Biochemist: The target is a tail assembly chaperone from Nocardia: MAAKKVAKPVSRWEALKREAKKNYSAPDPYVFDGANPPVEITAPDTLERSLALASMLDSRGGIAIRDMEPMILALVGRDAFPVVWDAIRDEPVDVAMALIDDINRHFDAVPDAGADDLPGGESAS

The starting minibinder is: SELVEELKELIEELKKGKIKFNKEFIKEFWEKVDKLIEKGDVDGLEEVINYFYKAISNPENIKKFGRPPYRLQAFKVYLGLLEELEELRRR

Folding the sequences together gives this model.
């Protein structure tokens, strides 16, 4: 009997994906509670969303006003966008700006999932 | 110059993962770069640009900058710096 069996073979594509993503951990979603039921907004880390965001942000991190709607789409994702847009479209622009800032703060404050600054880190000075 | 050394230190902190390439970093980084531009310091700006490029072109460093949107934004910042250098040289 056999062979130290290879577990079922993964395709070359699946092996490539697995290796490329081995150090990626998705942050907790942002919960938008301006809707009932609340909607979850995933981090905008897919190729499509991250490219869209990067292409609309200028080199200084600013955004043109004409890009605000597509930027919000990329930021919150295709599934959450209709719900988020309905909540903000009839409010002053300051509400949209505040929401954008809150979502960004959430994903920028992602906890140190690796906890590298304490145990197991290479930061022995 | 002191501005150049401060900018290099910010880049080193990114390389070590002590700070992330987020909106706060971009604002602080450009604030200091703009001071170099205001002084007309072509050589200093070029030195910072070269230092930054070396950091972002190394895959092991770019991973520490943060999540994928920030990694992509780092290259856009680099291109913006090159544009500023070109513009400063024309003066």
């Amino acid at each position: 009997m056999a062979a130290k069996k290879v577990a079922k073979p993964v395709s070359r594509w699946e092996a490539l994906k697995r290796e490329a993503k081995k150090n990626y951990s998705a942050p907790d979603p942002y919960v938008f509670d301006g809707a009932n039921p609340p909607v979850e907004i995933t981090a905008p880390d897919t190729l499509e969303r991250s490219l869209a965001l990067a292409s609309m942000l200028d080199s200084r991190g600013g955004i043109a006003i004409r890009d605000m709607e597509p930027m919000i789409l990329a930021l919150v994702g295709r599934d959450a966008f209709p719900v988020v847009w309905d909540a903000i479209r009839d409010e002053p622009v300051d509400v949209a700006m505040a929401l954008i800032d809150d979502i960004n703060r959430h994903f920028d404050a992602v906890p140190d999932a690796g906890a590298d600054d304490l145990p197991g880190g290479e930061s022995a000075s | 110059s002191e501005l150049v050394e401060e900018l290099k230190e910010l880049i080193e902190e990114l390389k070590k993962g002590k700070i992330k390439f987020n909106k706060e970093f971009i604002k602080e980084f450009w604030e200091k770069v703009d001071k170099l531009i205001e002084k007309g310091d072509v050589d200093g700006l070029e030195e910072v640009i070269n230092y930054f490029y070396k950091a972002i072109s190394n895959p092991e460093n770019i991973k520490k900058f943060g999540r994928p949107p920030y990694r992509l934004q780092a290259f856009k910042v680099y291109l913006g710096l090159l544009e500023e250098l070109e513009e400063l040289r024309r003066r």

Structural biologist: Every structure here, and every gain, loss or lack of change in binding, is computed rather than measured.

Biochemist: What do Ile26Thr and Asp34Met do in the binder's second helix?

Structural biologist: They are predicted to diminish binding. Thr26 still rests against target Arg60, but neutral Met34 cannot keep aspartate's salt bridge to it. Binder Lys23 also loses its bridge to target Asp101.

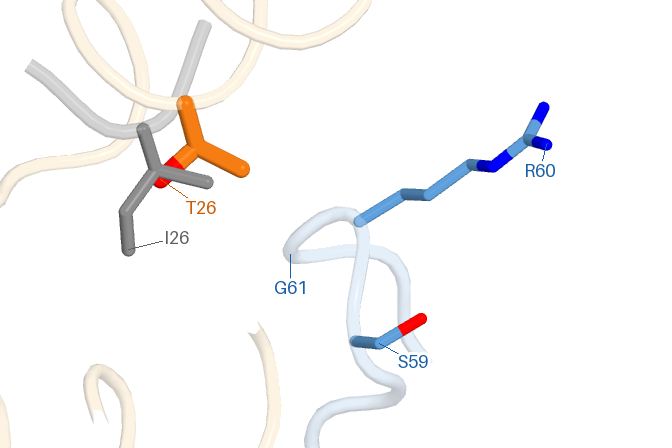
Ile26Thr near target Ser59, Arg60 and Gly61, with the old side chain gray, the new one orange and target residues blue. Each close-up shows one of several predicted models, with close polar atoms joined by dashes; the discussion ignores those that don't recur across predictions.

Biochemist: What about Asn22Gly in a loop, with Gly80Asn in helix 5?

Structural biologist: Predicted binding diminishes sharply, and no reliable pose emerges. The original residues only graze target Asp108 and Ser59, respectively, so their contacts don't explain it.

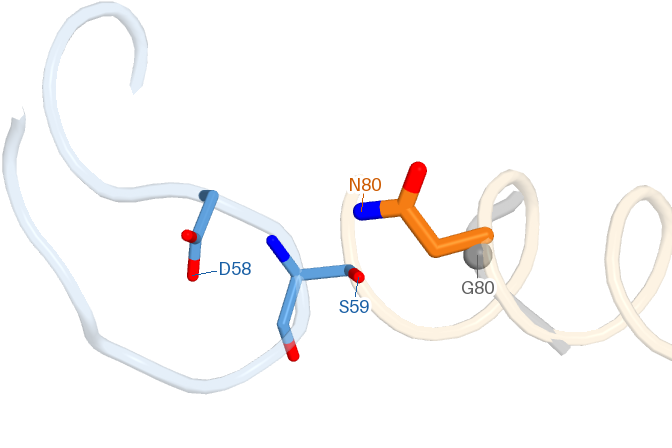
Gly80Asn, laid onto the parent's pose, near target Asp58 and Ser59.

Biochemist: And Lys23Val with Ile26Val, both in helix 2?

Structural biologist: Predicted binding is essentially unchanged, so the parent stays. Val26 still meets target Arg60, while Val23 gives up the salt bridge to target Asp101, suggesting that bridge is dispensable.

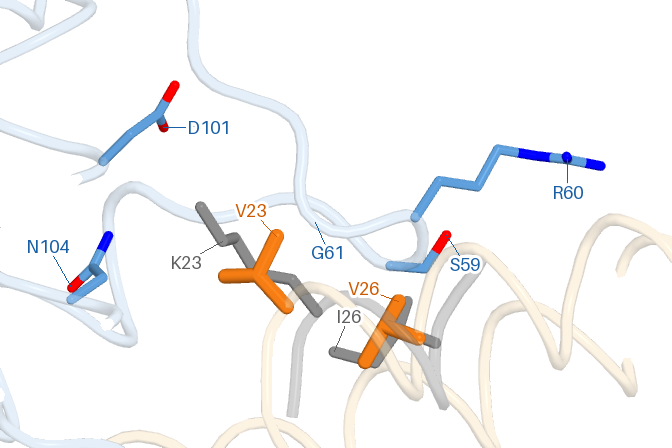
Ile26Val and Lys23Val near target Arg60 and Asp101.

Biochemist: Suppose we exchange aromatics, with Trp30Tyr in helix 2 and Tyr70Trp in helix 5?

Structural biologist: That is predicted to diminish binding. Tyr30 keeps touching target Arg60 but loses tryptophan's hydrogen bond to the target's Ser59 backbone. Trp70 loses tyrosine's hydrogen bond to target Asp108, and the pose shifts.

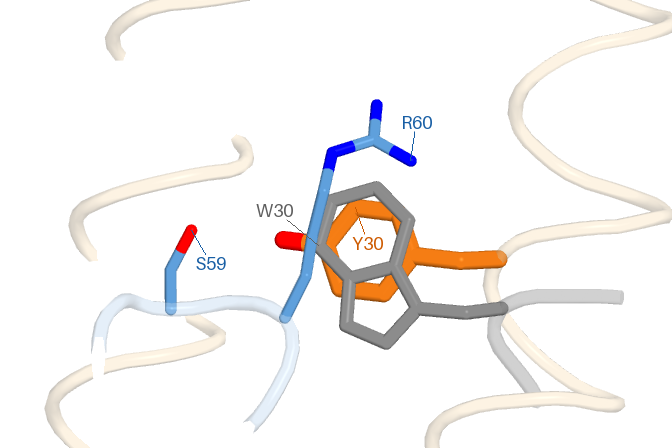
Trp30Tyr near target Ser59 and Arg60.

Biochemist: How does Asp34Val fare with Lys76Met in helix 5?

Structural biologist: The pair is predicted to diminish binding. Val34 cannot bridge to target Arg60. Lys76 donates hydrogen bonds to the target backbone at Ala54, Ser55 and Leu57, where a helix ends and exposes carbonyls. Methionine has no such donor, and the binder shifts.

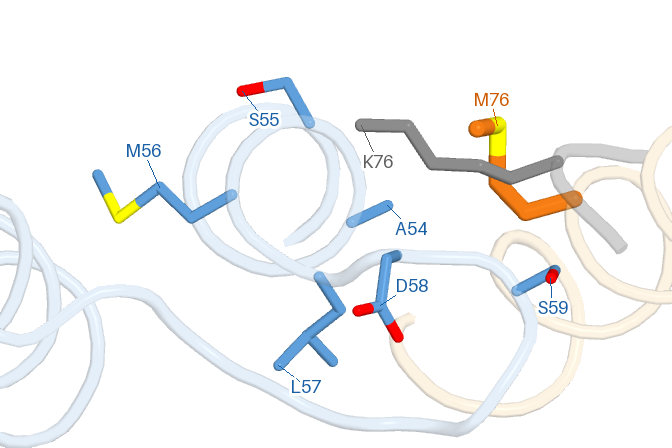
Lys76Met near target Ala54, Ser55 and Leu57.

Biochemist: What about Arg67Lys, in the loop before helix 5, and Leu72His within that helix?

Structural biologist: Together they diminish predicted binding, and the pose moves. Despite its charge, Lys67 loses arginine's salt bridges to target Asp45 and Asp108 and its contacts with Phe107. The more polar His72 only skims target Ser50, Leu51 and Ala54, where leucine nestles.

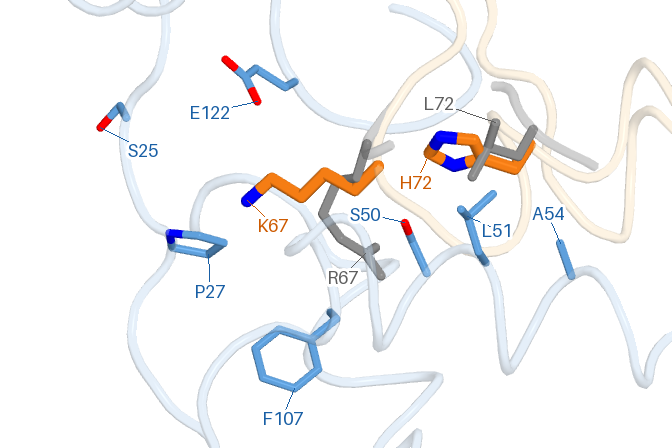
Arg67Lys and Leu72His near target Pro27, Ser50, Leu51, Ala54 and Phe107.

Biochemist: And Gln73Asn, Lys76Ala and Glu84Met, all along helix 5?

Structural biologist: Binding is predicted to diminish. Asn73 trades a hydrogen bond to the target's Asp58 backbone for contact with Leu57. Ala76 loses lysine's backbone hydrogen bonds, and Met84 loses the salt bridge to target Arg60. Any of these could contribute.

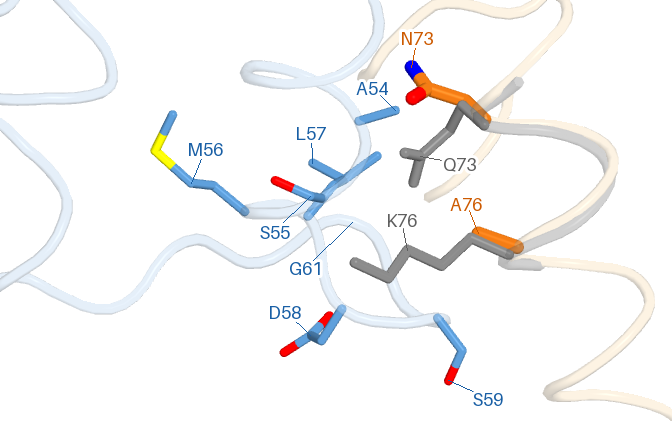
Lys76Ala and Gln73Asn near target Ala54, Ser55, Leu57 and Asp58.

Biochemist: What happens with Lys23Ser and Arg67Leu?

Structural biologist: Predicted binding holds about level, and the parent stays. Both positions lose their salt bridges, though Leu67 still lies against target Phe107. In the shifted pose, binder Asn22 gains a hydrogen bond to target Asp108, which may compensate.

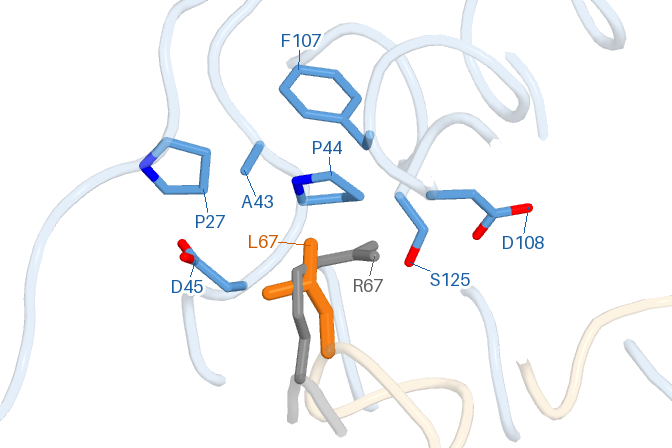
Arg67Leu near target Asp45, Phe107 and Asp108.

Biochemist: How about Lys23Gln, Tyr70Arg and Gln73Leu?

Structural biologist: This trial is predicted to boost binding greatly, and it becomes the parent. Gln23 leaves target Asp101, touches Leu57 and hydrogen-bonds to the backbone at Gly61 and Asp112. Where tyrosine hydrogen-bonded to target Asp108, Arg70 forms salt bridges with Asp108 and Asp112, and also reaches Ala109 and Val110. Leu73 swaps a hydrogen bond for hydrophobic contact with target Leu57. As the pose shifts, binder Lys20 takes over from Arg67 in bridging to Asp108. The chemistry looks complementary, but no single substitution can be credited.

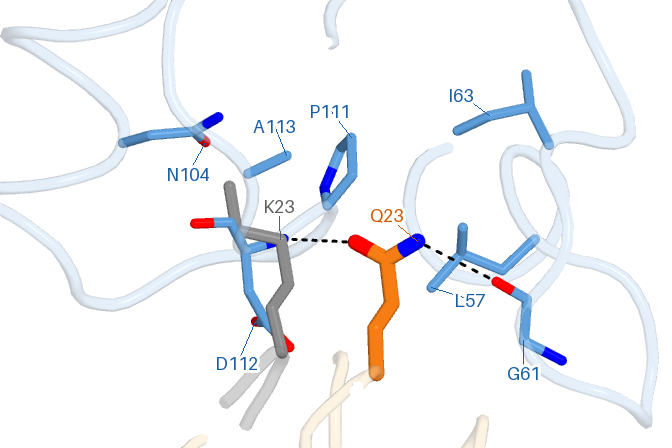
Lys23Gln near target Leu57, Gly61 and Asp112.

Biochemist: What do Lys16Glu in helix 1 and Pro69Tyr in helix 5 do?

Structural biologist: They boost predicted binding, and both carry forward. Position 16 has no lasting target contact either way. Proline touches target Ser50 and Leu53; tyrosine's larger ring also covers Pro44 and Leu57, and it hydrogen-bonds to Asn104. That plausibly outweighs the lost bonds from binder Lys20 to target Asp108 and from Gln23 to Asp112.

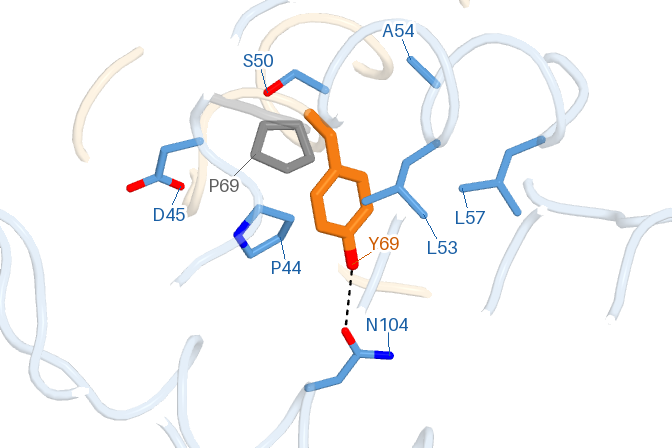
Pro69Tyr near target Pro44, Ser50, Leu53, Leu57 and Asn104.

Biochemist: And Lys20Arg, in the loop before helix 2, with Tyr69Asn?

Structural biologist: Little change in binding is predicted, so neither is kept. Arg20 trades lysine's salt bridge to target Asp112 for a hydrogen bond to the Asp108 backbone and contact with Val110. The smaller Asn69 keeps only target Ser50 and Leu53. A gain and a loss may be cancelling.

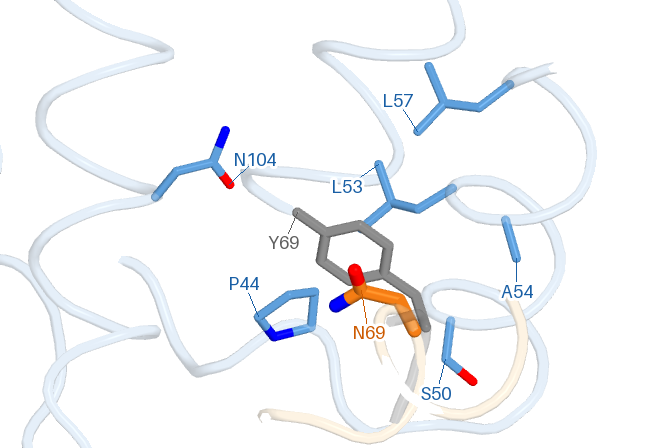
Tyr69Asn near target Pro44, Ser50, Leu53, Leu57 and Asn104.

Biochemist: What about Pro68Lys, Leu72Ser and Lys76Tyr along helix 5?

Structural biologist: They are predicted to diminish binding severely, leaving no dependable pose. In the parent, Pro68 rests on target Asp45, Leu72 on the helix around Leu51, and Lys76 bonds to the backbone at that helix's end. Replacing them together probably removes too much support.

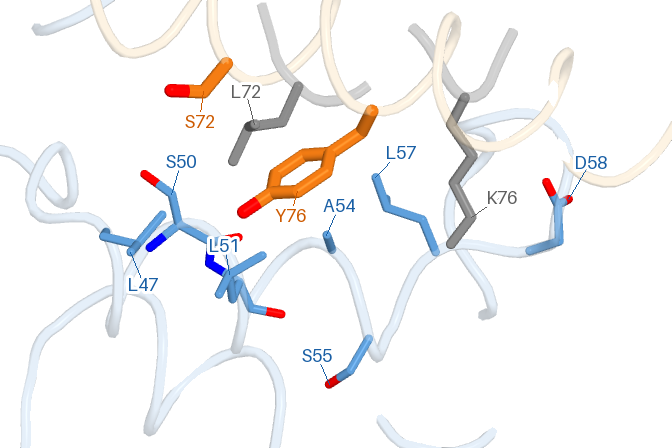
Lys76Tyr and Leu72Ser near target Ser50, Leu51, Ala54, Ser55 and Leu57.

Biochemist: Suppose Lys20Arg comes with Ile62Leu in helix 4?

Structural biologist: That is predicted to boost binding, giving a new parent. Arg20 again gives up target Asp112, now hydrogen-bonding to the backbone at Asp108 and Ala109 and lying against Val110. Its broad guanidinium group seems suited to this backbone. Neither residue at 62 holds a target contact, though an indirect effect is possible.

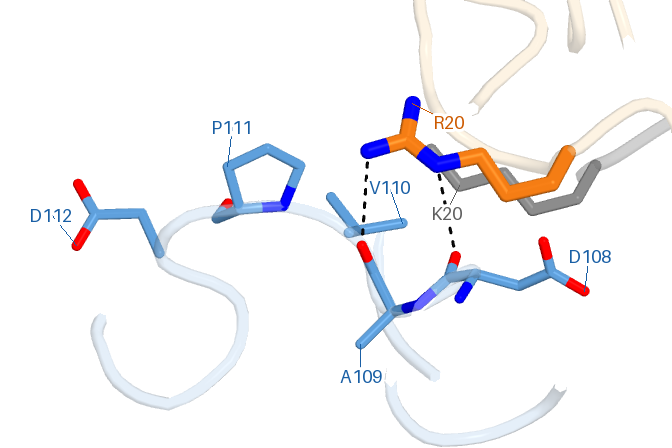
Lys20Arg near target Asp108, Ala109, Val110 and Asp112.

Biochemist: How do Lys76His and its neighbour Val77Tyr fare?

Structural biologist: Predicted binding diminishes steeply. The shorter His76 keeps the hydrogen bond to the target's Leu57 backbone but loses Ala54, while Tyr77 touches target Ser59 as valine does. Those modest changes don't fully explain the drop.

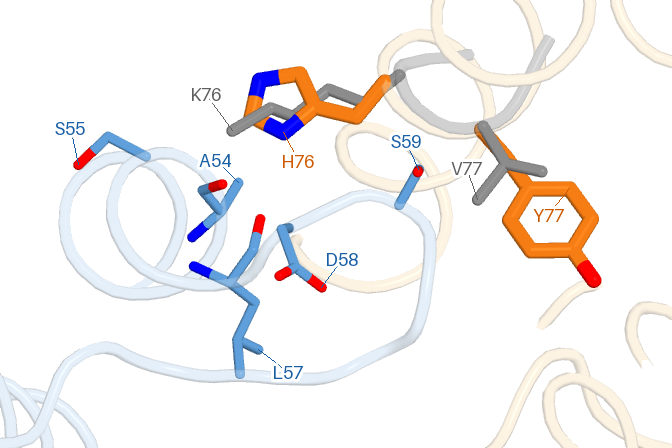
Lys76His and Val77Tyr near target Ala54, Leu57 and Ser59.

Biochemist: And Ile26Val with Tyr69Met?

Structural biologist: These are predicted to diminish binding. Val26 keeps target Arg60, but Met69 loses target Pro44, Leu57 and the Asn104 hydrogen bond. Binder Arg20 also loses its backbone bonds. Since Val26 was tolerated earlier, losing tyrosine is the likelier cause.

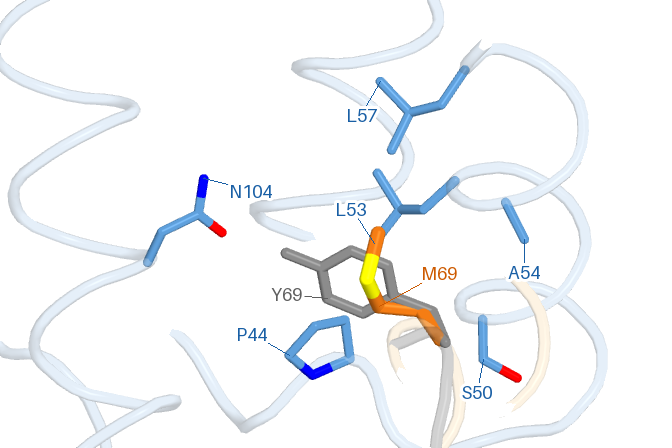
Tyr69Met near target Pro44, Ser50, Leu53, Leu57 and Asn104.

Biochemist: What about Trp30Ala and Arg70Asn?

Structural biologist: Binding is predicted to diminish greatly. Ala30 still touches target Arg60 but cannot hydrogen-bond to the Ser59 backbone. Short, neutral Asn70 loses the salt bridge to target Asp108, and binder Tyr69 slips off target Leu57 and Asn104.

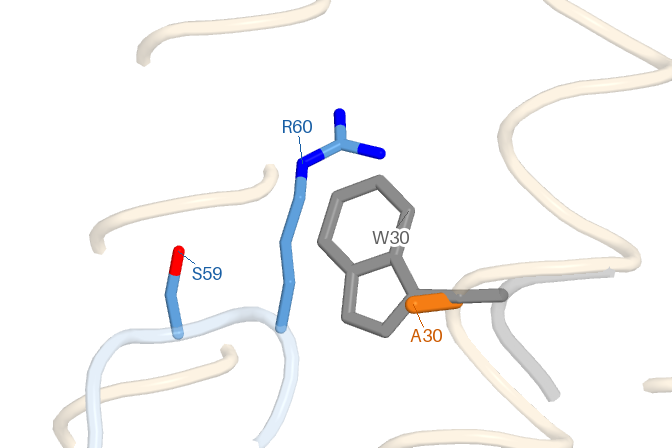
Trp30Ala near target Ser59 and Arg60.

Biochemist: What happens with Asp34Tyr and Leu73Asp?

Structural biologist: They diminish predicted binding by a wide margin. Tyr34 replaces the salt bridge to target Arg60 with a hydrogen bond. Asp73 still meets target Leu57, but a charge against that greasy side chain is probably costly, and binder Tyr69 loses its own contact there.

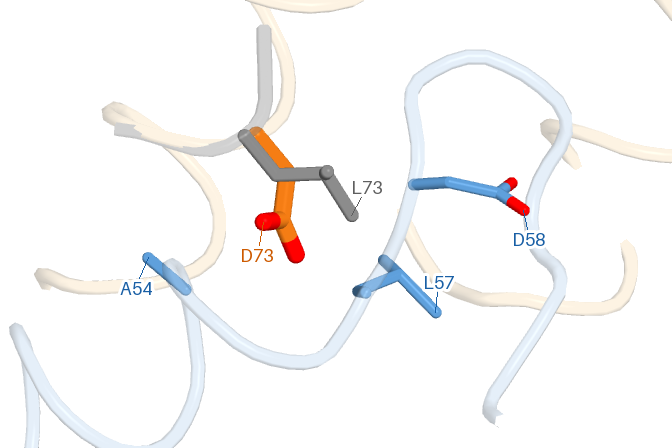
Leu73Asp near target Ala54, Leu57 and Asp58.

Biochemist: And returning to starting residues with Arg20Lys, Tyr69Pro and Arg70Tyr?

Structural biologist: This is predicted to diminish binding substantially. Lys20 holds no stable target contact, Pro69 misses target Leu57 and Asn104, and Tyr70 offers target Asp108 a hydrogen bond instead of a salt bridge. That supports the value of the replaced residues as a group.

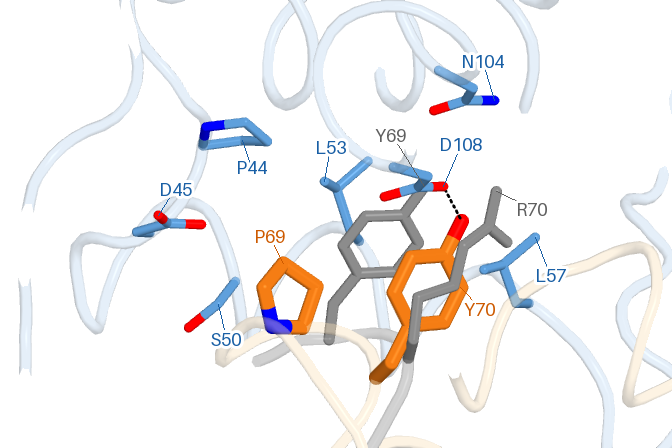
Tyr69Pro and Arg70Tyr near target Leu57, Asn104 and Asp108.

Biochemist: Which design comes out best?

Structural biologist: The parent carrying Lys16Glu, Lys20Arg, Lys23Gln, Ile62Leu, Pro69Tyr, Tyr70Arg and Gln73Leu, predicted to bind far better than the start, with a confidently modelled interface: SELVEELKELIEELKEGKIRFNQEFIKEFWEKVDKLIEKGDVDGLEEVINYFYKAISNPENLKKFGRPYRRLLAFKVYLGLLEELEELRRR

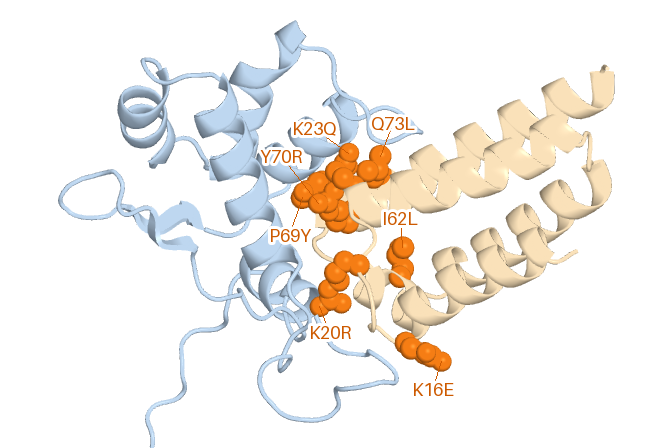
The final complex, with the target pale blue, the binder pale orange and side chains that differ from the start as orange spheres.

Biochemist: So what does this target want from a binder?

Structural biologist: The predictions favor a hydrophobic centre on binder helix 5: Tyr69 spanning target Pro44, Leu53 and Leu57 while bonding to Asn104, Leu72 against Ala54, and Leu73 against Leu57. Around it, they favor binder Arg20 and Arg70 facing target Asp108 and its neighbours, and acidic Asp34 and Glu84 facing target Arg60. Exposed target backbone suits donors: binder Lys76 for Ala54 and Leu57, Trp30 for Ser59, and Gln23 for Gly61.

Valine seems tolerated at binder position 26, and the salt bridges of Lys23 and Arg67 look negotiable. The predictions argue against replacing Lys76 or Trp30, neutralizing Asp34, making position 72 polar or putting an acid at 73. Because the substitutions came in groups, each individual preference remains an inference.